User: The target is a BrnT family toxin from Phenylobacterium sp.

Target sequence: MSEQETSYFEWDEGKAELNLRKHGISFDDAAYALLGLALTQESSGYEETRFTSICIAEGRLIVVVWTPRDGAIRIISARAARTNERKQYDQAIGRSASARHIGLAKGRPTIG

Starting nanobody, numbered sequentially: EVQLVESGGGLVQAGGSLRLSCVASGITIGNHEIAWYRQPPGNERDWVATIIQDVKIYADSVKGRFTVSRDNAKNTLYLQMNSLEPEDTATYYCWDGNTAIWGQGTLVTVSS

Backbone model:
Amino acid sequence: MSEQETSYFEWDEGKAELNLRKHGISFDDAAYALLGLALTQESSGYEETRFTSICIAEGRLIVVVWTPRDGAIRIISARAARTNERKQYDQAIGRSASARHIGLAKGRPTIG
Amino acid sequence: EVQLVESGGGLVQAGGSLRLSCVASGITIGNHEIAWYRQPPGNERDWVATIIQDVKIYADSVKGRFTVSRDNAKNTLYLQMNSLEPEDTATYYCWDGNTAIWGQGTLVTVSS
């Protein structure tokens, strides 16, 4: 359990359960992934703004759909990254990996 | 062309305060995920704080002492650092999560 992480993240527990069954990705792991280096873009223009983040969970690339709500991050879905999304992430963030000067972010909160 | 330029670093005594600035060009920071990271001497970059829209999240080590904010008219992100400790000594970087661009960094040294 992480008191600090729950204050930043929220989700529907039913959707979290369905997402875990369908995609094998818990919303706890998705929340942790969102705090690392992420490639984030605003999604379609609905009334409620949505963001799509390509990020790393447990050593693999995932895509998390989320929306800002009342000072918190509401997680809507999380799935494995597709080939083009993986390539996009590697090109954008992995560009510096060959230089090995700037590593991945450290200090991600523990989500218990 | 996207650029992030950090400034405001320097030498400060423990218990003191400092305000860092990150001036952006080529993007409108109000709709991007922008974060502060820091790299202590000889270590990897650690996440410090993130702002996207009105959501602000902080690493546990800086909560209650650091505040992130932005001024959209100046296209500038700020990090207000209060109650500084020697462990806060690091080069502080801006990160734009939409373009995967880092700033060049600004050095903060906190002396005993």

Advisor: All structures and outcomes here are computed predictions, untested by experiment.

User: What does I29L+E33I+I52F do? In CDR1, I29 has no steady contact and E33 hydrogen-bonds to target T40. In CDR2, I52 touches target F51 and W66.

Advisor: It is predicted to impair binding, so the start remains the working design. I33 meets target T40 and W66, F52 adds P68, and L29 stays free. The binder shifts, and losing hydrogen bonds to target T40 and Y8 may outweigh the added packing.

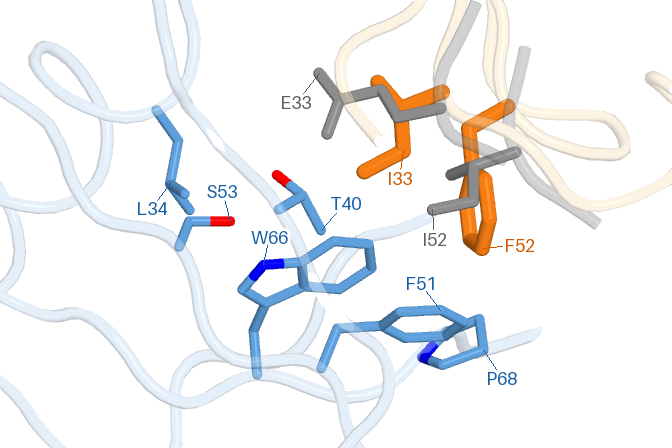
E33I and I52F near target T40 and W66, with old side chains gray, new ones orange and target residues blue. Dashes in these pictures mark polar contacts in a single prediction; the description keeps to bonds found in a majority of the models.

User: And I52M+G97A+N98F? Besides the I52 contacts, CDR3's G97 pairs backbones with target T40, while N98 grazes target L39, T40 and Q41.

Advisor: This is predicted to improve binding and becomes the working design. In a shifted pose, M52 reaches target L34, W66 and I73, A97 keeps the backbone bond, and F98 covers target T40, Q41 and F51. Flexible methionine and a broad ring plausibly fill these surfaces better.

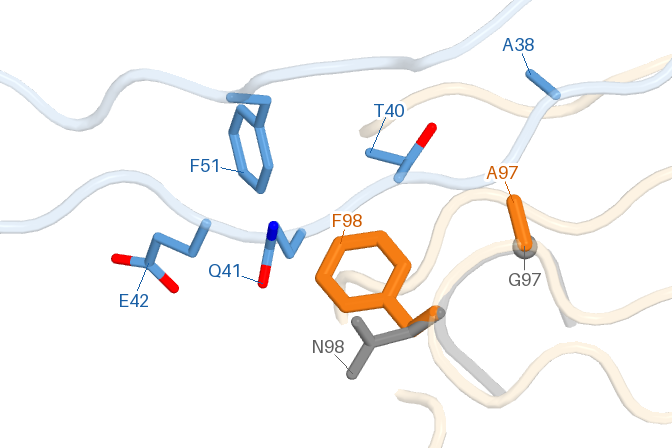
N98F and G97A beside target T40, Q41 and F51.

User: What about M52P+Y58R+A97G? M52 and A97 have those contacts, and CDR2's Y58 brushes target Y8.

Advisor: It is expected to hurt badly, and no reliable pose emerges. Proline may distort CDR2, though its effect is not isolated.

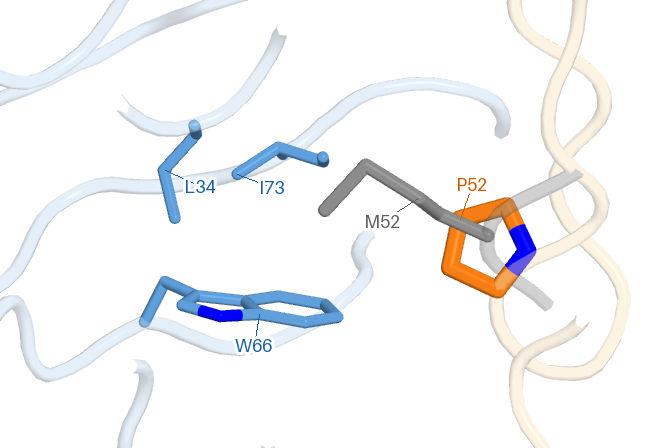
M52P near target L34, W66 and I73.

User: Next is E33F+M52I+F98D, replacing the hydrogen bond to target T40 and the packing at L34 and Q41.

Advisor: The design is predicted to bind much worse. F33 meets target T40 and W66, but I52 misses L34 and D98 only skims T40. The lost bond and reduced nonpolar cover probably both matter.

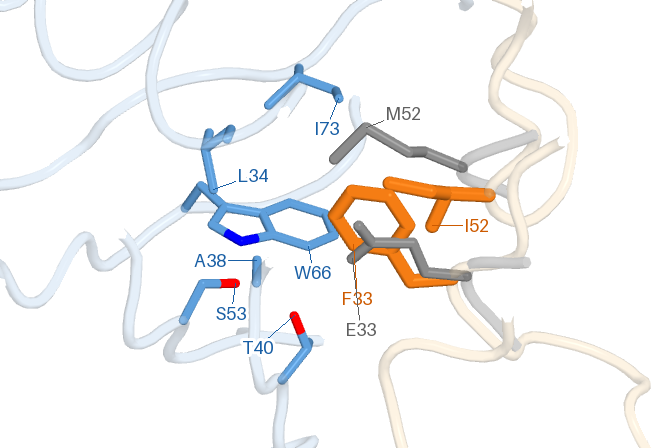
E33F and M52I among target L34, T40 and W66.

User: How does E33D+A100L+I101K fare? E33 bonds to target T40. In CDR3, A100 lightly touches target L39, A92, R95 and S96, and I101 grazes R95.

Advisor: It is computed to be unfavorable. L100 rests on target L39 and A92, and K101 finds no partner. D33 touches target W66 but keeps no bond to T40, perhaps because aspartate is too short.

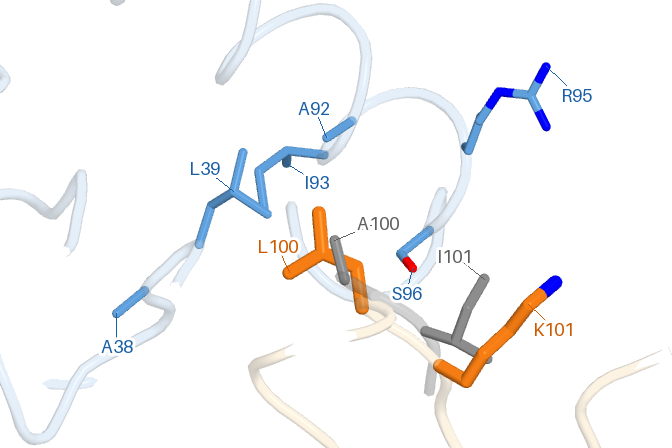
A100L and I101K near target L39, A92 and R95.

User: Consider N31Y+F98L+I101L. CDR1's N31 brushes target E42 and F51, F98 covers T40, Q41 and F51, and I101 skims R95.

Advisor: These edits are predicted to weaken binding. Y31 and L101 make no lasting contact, and L98 keeps only target T40, suggesting that leucine cannot span what the ring does.

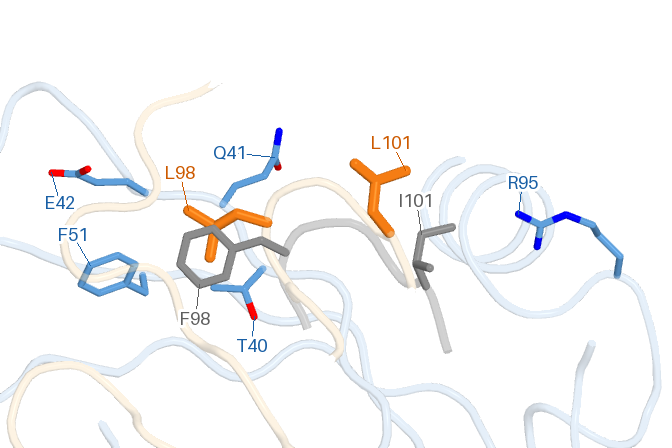
F98L and I101L with target T40, F51 and R95.

User: And F98H+A100E, changing that ring and the alanine beside target A92?

Advisor: Binding is predicted to be severely impaired, with no dependable pose. Both edits put polar groups by largely nonpolar surface, a possible cause.

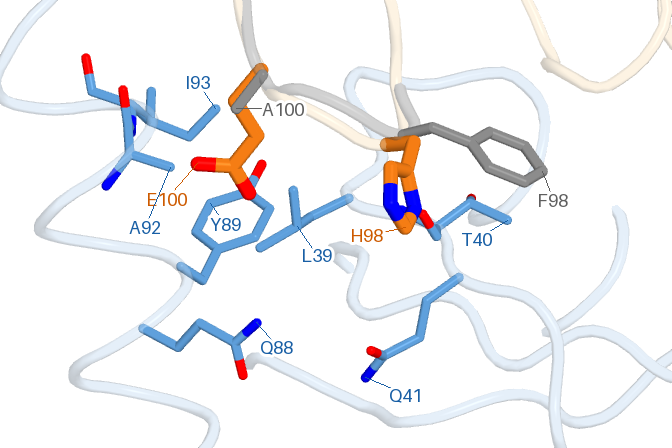
F98H and A100E overlaid on the earlier pose, near target T40, Q41 and A92.

User: What of M52L+A97M+F98Y? M52 reaches target L34, W66 and I73, while A97 and F98 sit along T40.

Advisor: It is computed to be strongly unfavorable. Y98 keeps the ring's contacts and M97 adds target A38, but L52 retains only I73. The binder moves and E33 loses its hydrogen bond, so the added bulk may displace it.

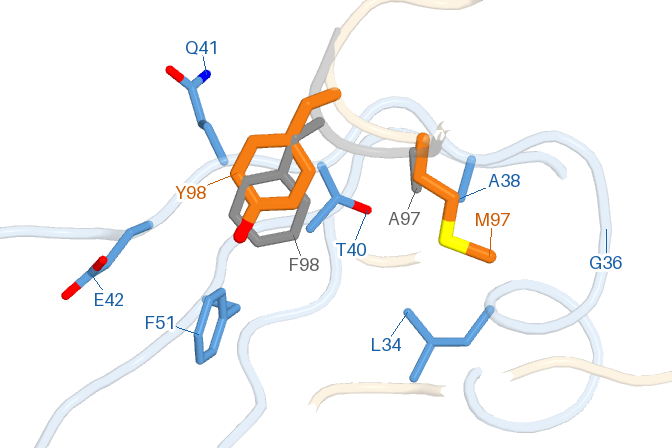
F98Y and A97M beside target A38, T40 and F51.

User: Now E33Y+M52F+Q53A. E33 and M52 are as before, and CDR2's Q53 lies against target F51, W66 and P68.

Advisor: This is expected to hurt considerably. Y33 bonds to target L34's backbone instead of T40, F52 loses L34, and A53 keeps only P68. Alanine is probably too small for this aromatic patch.

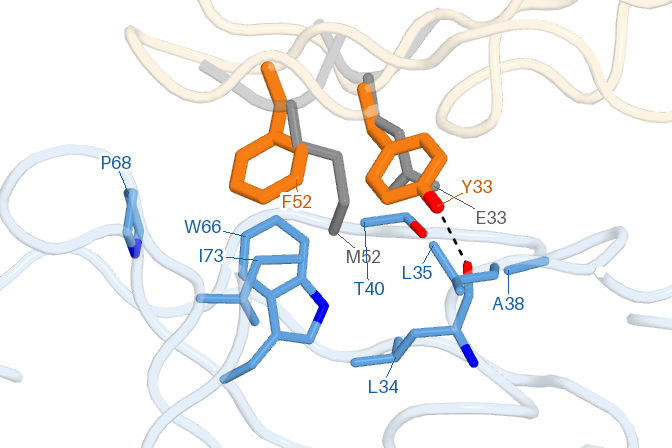
E33Y and M52F near target L34, T40 and W66.

User: What happens with I57L+Y58L+A100L? CDR2's I57 sits on target Y8, F9 and L35, while Y58 and A100 make only glancing contact.

Advisor: Binding is predicted to weaken sharply. No trustworthy pose forms, so contacts cannot explain why such modest edits cost so much.

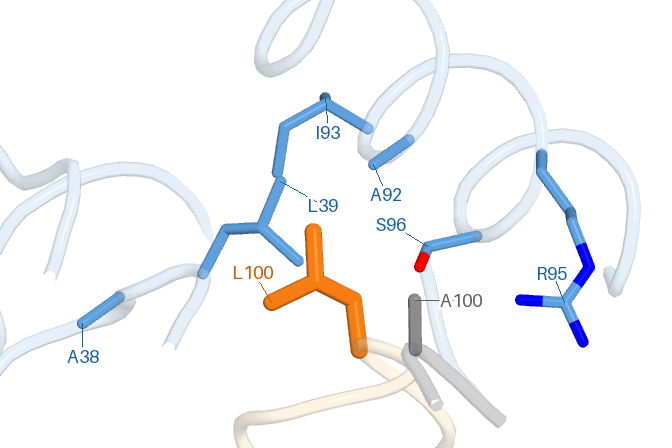
A100L near target L39 and A92.

User: And N31D+I57F+F98L? N31 is near target E42, I57 on Y8, F9 and L35, and F98 across T40, Q41 and F51.

Advisor: It is predicted to bind worse. F57 adds target S7 and I73, but L98 again holds only T40. D31 also puts negative charge near target E42, which likely repels it.

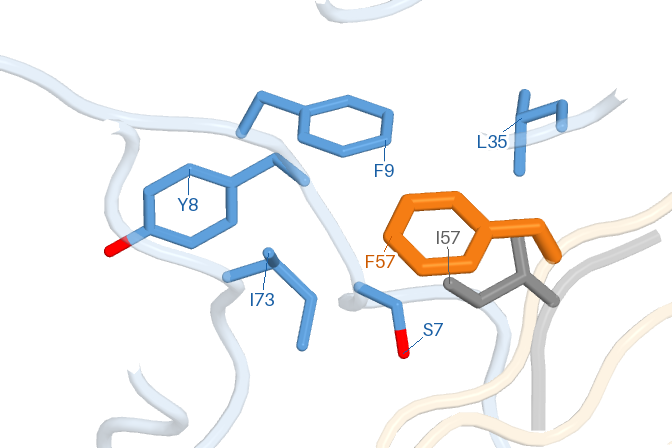
I57F among target S7, Y8, F9, L35 and I73.

User: How about Q53W+Y58L? Q53 touches target F51, W66 and P68, and Y58 grazes Y8.

Advisor: The pair is predicted to strengthen binding and joins the working design. W53 lies on target T49, F51 and P68, while L58 brushes Y8, G107 and P109. Binder M52 gains target F9, and binder D46 gains K106. A nonpolar side chain at 53 may suit this patch better than glutamine.

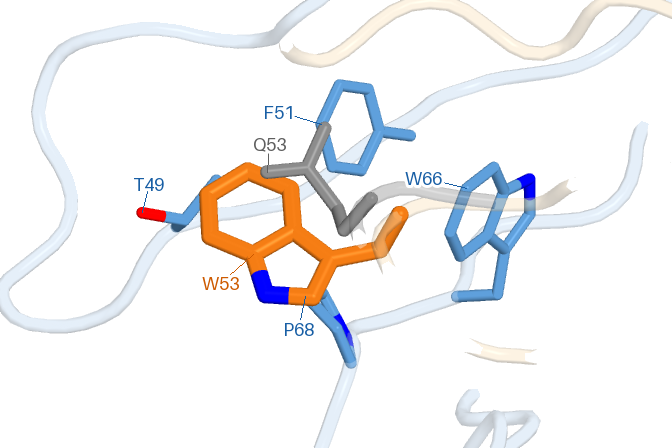
Q53W beside target T49, F51 and P68.

User: Next, V55F+A59G+F98V. In CDR2, V55 contacts target Y8, G71, A72 and I73, and A59 skims G107. F98 now rests on target T40 and F51.

Advisor: That is expected to hurt. F55 gains no partners, G59 loses its contact, and V98 scarcely reaches target L39 and T40. Thinner packing, including lost contacts with target F9 and L37, may be responsible.

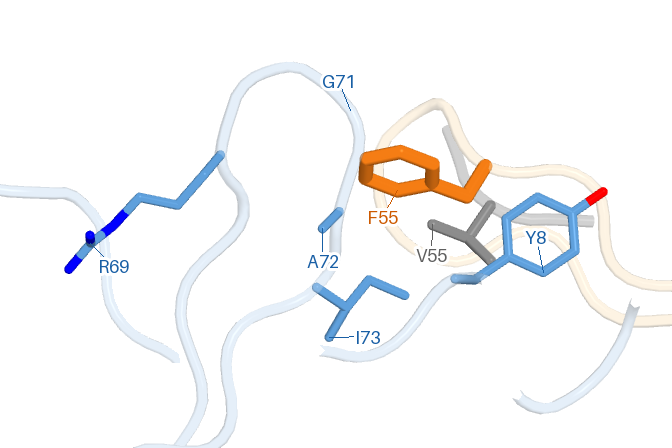
V55F near target Y8, G71, A72 and I73.

User: What about N31R+W95A? N31 now hydrogen-bonds to target E42, and CDR3's W95 covers target L37, A38 and I93.

Advisor: The change is computed to be highly unfavorable, leaving no credible pose. Removing the large ring probably uncovers a hydrophobic patch, though R31 may contribute.

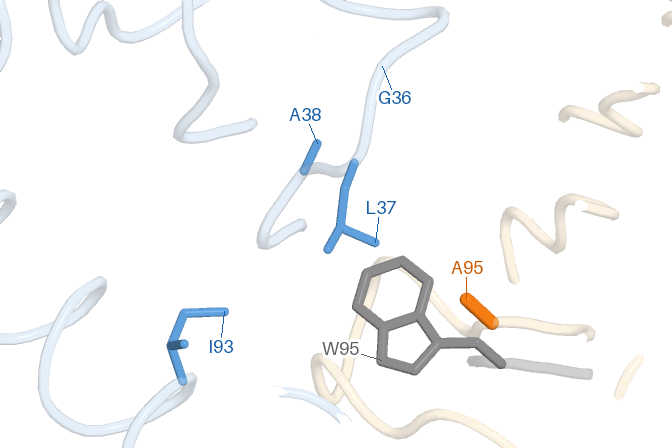
W95A by target L37, A38 and I93.

User: And D54E+K56D+A97I? CDR2's D54 and K56 just reach target G71 and Y8, respectively, and A97 pairs with T40's backbone.

Advisor: It is predicted to bind far worse, without a convincing pose. Branched isoleucine might crowd the backbone pairing, but the added negative charge could also matter.

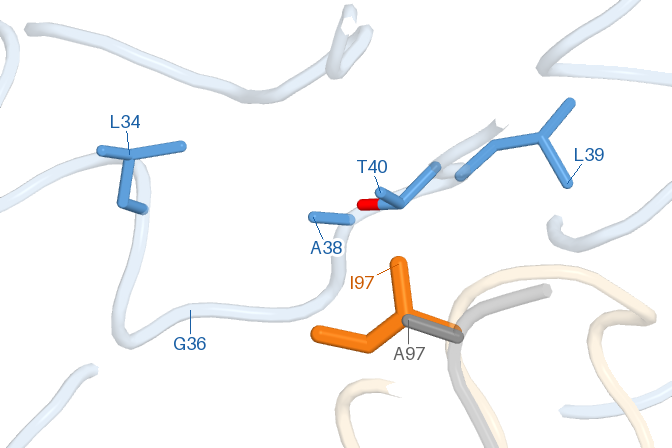
A97I overlaid on the earlier pose, near target A38, L39 and T40.

User: What does N31T+M52F+L58Q do? N31 bonds to target E42, M52 touches F9, L34, W66 and I73, and L58 brushes Y8, G107 and P109.

Advisor: It is predicted to impair binding greatly. T31 loses the bond, F52 keeps only target W66, and Q58 grazes P109. A rigid ring seems to fit this hollow less well than methionine.

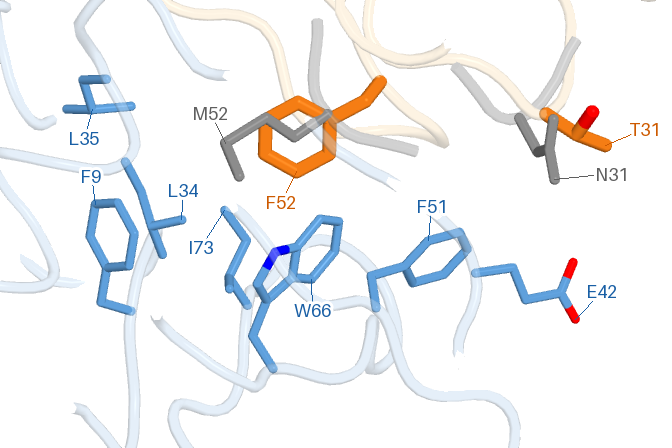
M52F and N31T with target L34, E42 and W66.

User: How does E33G+I57V+A59K compare? E33 bonds to target T40, I57 contacts Y8, F9, L35 and P109, and A59 skims G107.

Advisor: It is expected to hurt substantially. The pose moves, G33 and K59 have no stable partners, and V57 keeps only target Y8 and L35. Shortening the side chains at 33 and 57 likely sacrifices useful reach.

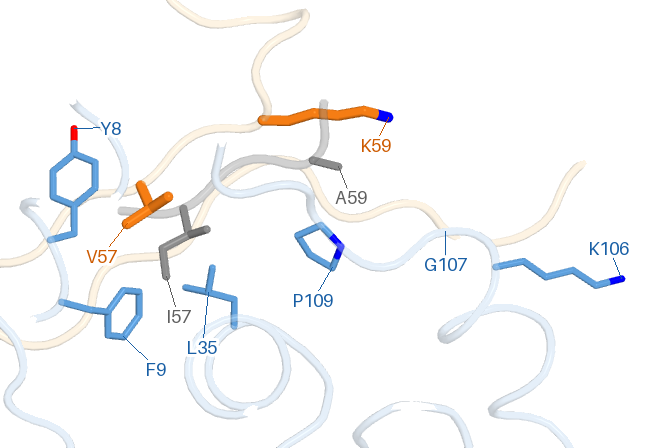
I57V and A59K near target Y8, F9, L35 and G107.

User: And W53I+L58D+W95Y? W53 lies on target T49, F51 and P68, L58 brushes Y8, G107 and P109, and W95 covers L37, A38 and I93.

Advisor: This is computed to be favorable and becomes the working design. I53 meets target F51, W66 and P68, and D58 has no steady contact. Y95 keeps target L37 and hydrogen-bonds to A38's backbone, so tyrosine may help by combining a ring with a polar tip.

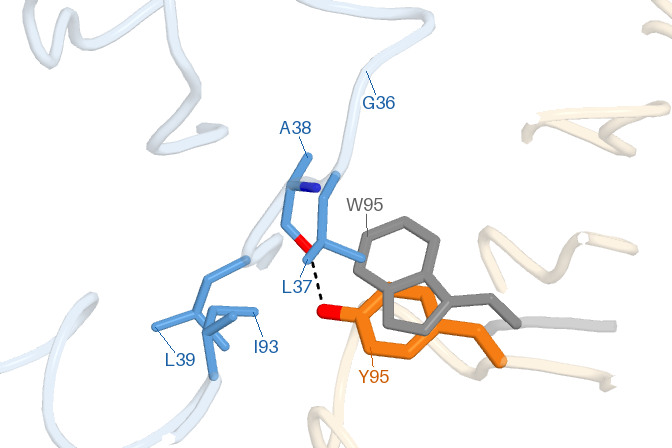
W95Y beside target L37 and A38.

User: Which design is best overall?

Advisor: That last one, which carries I52M+Q53I+Y58D+W95Y+G97A+N98F and is predicted to bind much better than the start, with a confidently modelled interface.

Final sequence: EVQLVESGGGLVQAGGSLRLSCVASGITIGNHEIAWYRQPPGNERDWVATIMIDVKIDADSVKGRFTVSRDNAKNTLYLQMNSLEPEDTATYYCYDAFTAIWGQGTLVTVSS

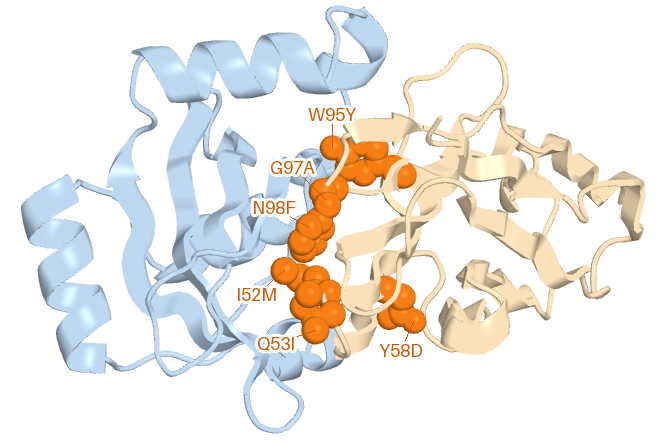
The final complex, with the target pale blue, the binder pale orange and side chains that differ from the start as orange spheres.

User: What does this target want from a binder?

Advisor: The predictions favor broad nonpolar packing with a few well-placed hydrogen bonds, though every design combines edits, so individual preferences are inferred.

In CDR2, they favor flexible methionine at 52 against target L34, W66 and I73, and a hydrophobic residue at 53 on F51 and P68. V55 covers target G71 to I73, and I57 covers Y8, F9 and L35. Position 58 appears tolerant.

In CDR3, they favor an aromatic at 95 on target L37, small alanine at 97 where the backbones pair, and phenylalanine at 98 across target T40, Q41 and F51. CDR1's E33 supplies another hydrogen bond to target T40, while framework W47 and W102 cover target L35 and L37.

The predictions argue against replacing E33, putting rings or branched side chains at 52, adding bulk at 97, shrinking 95 to alanine, using smaller or more polar residues at 98, and placing negative charge beside target E42.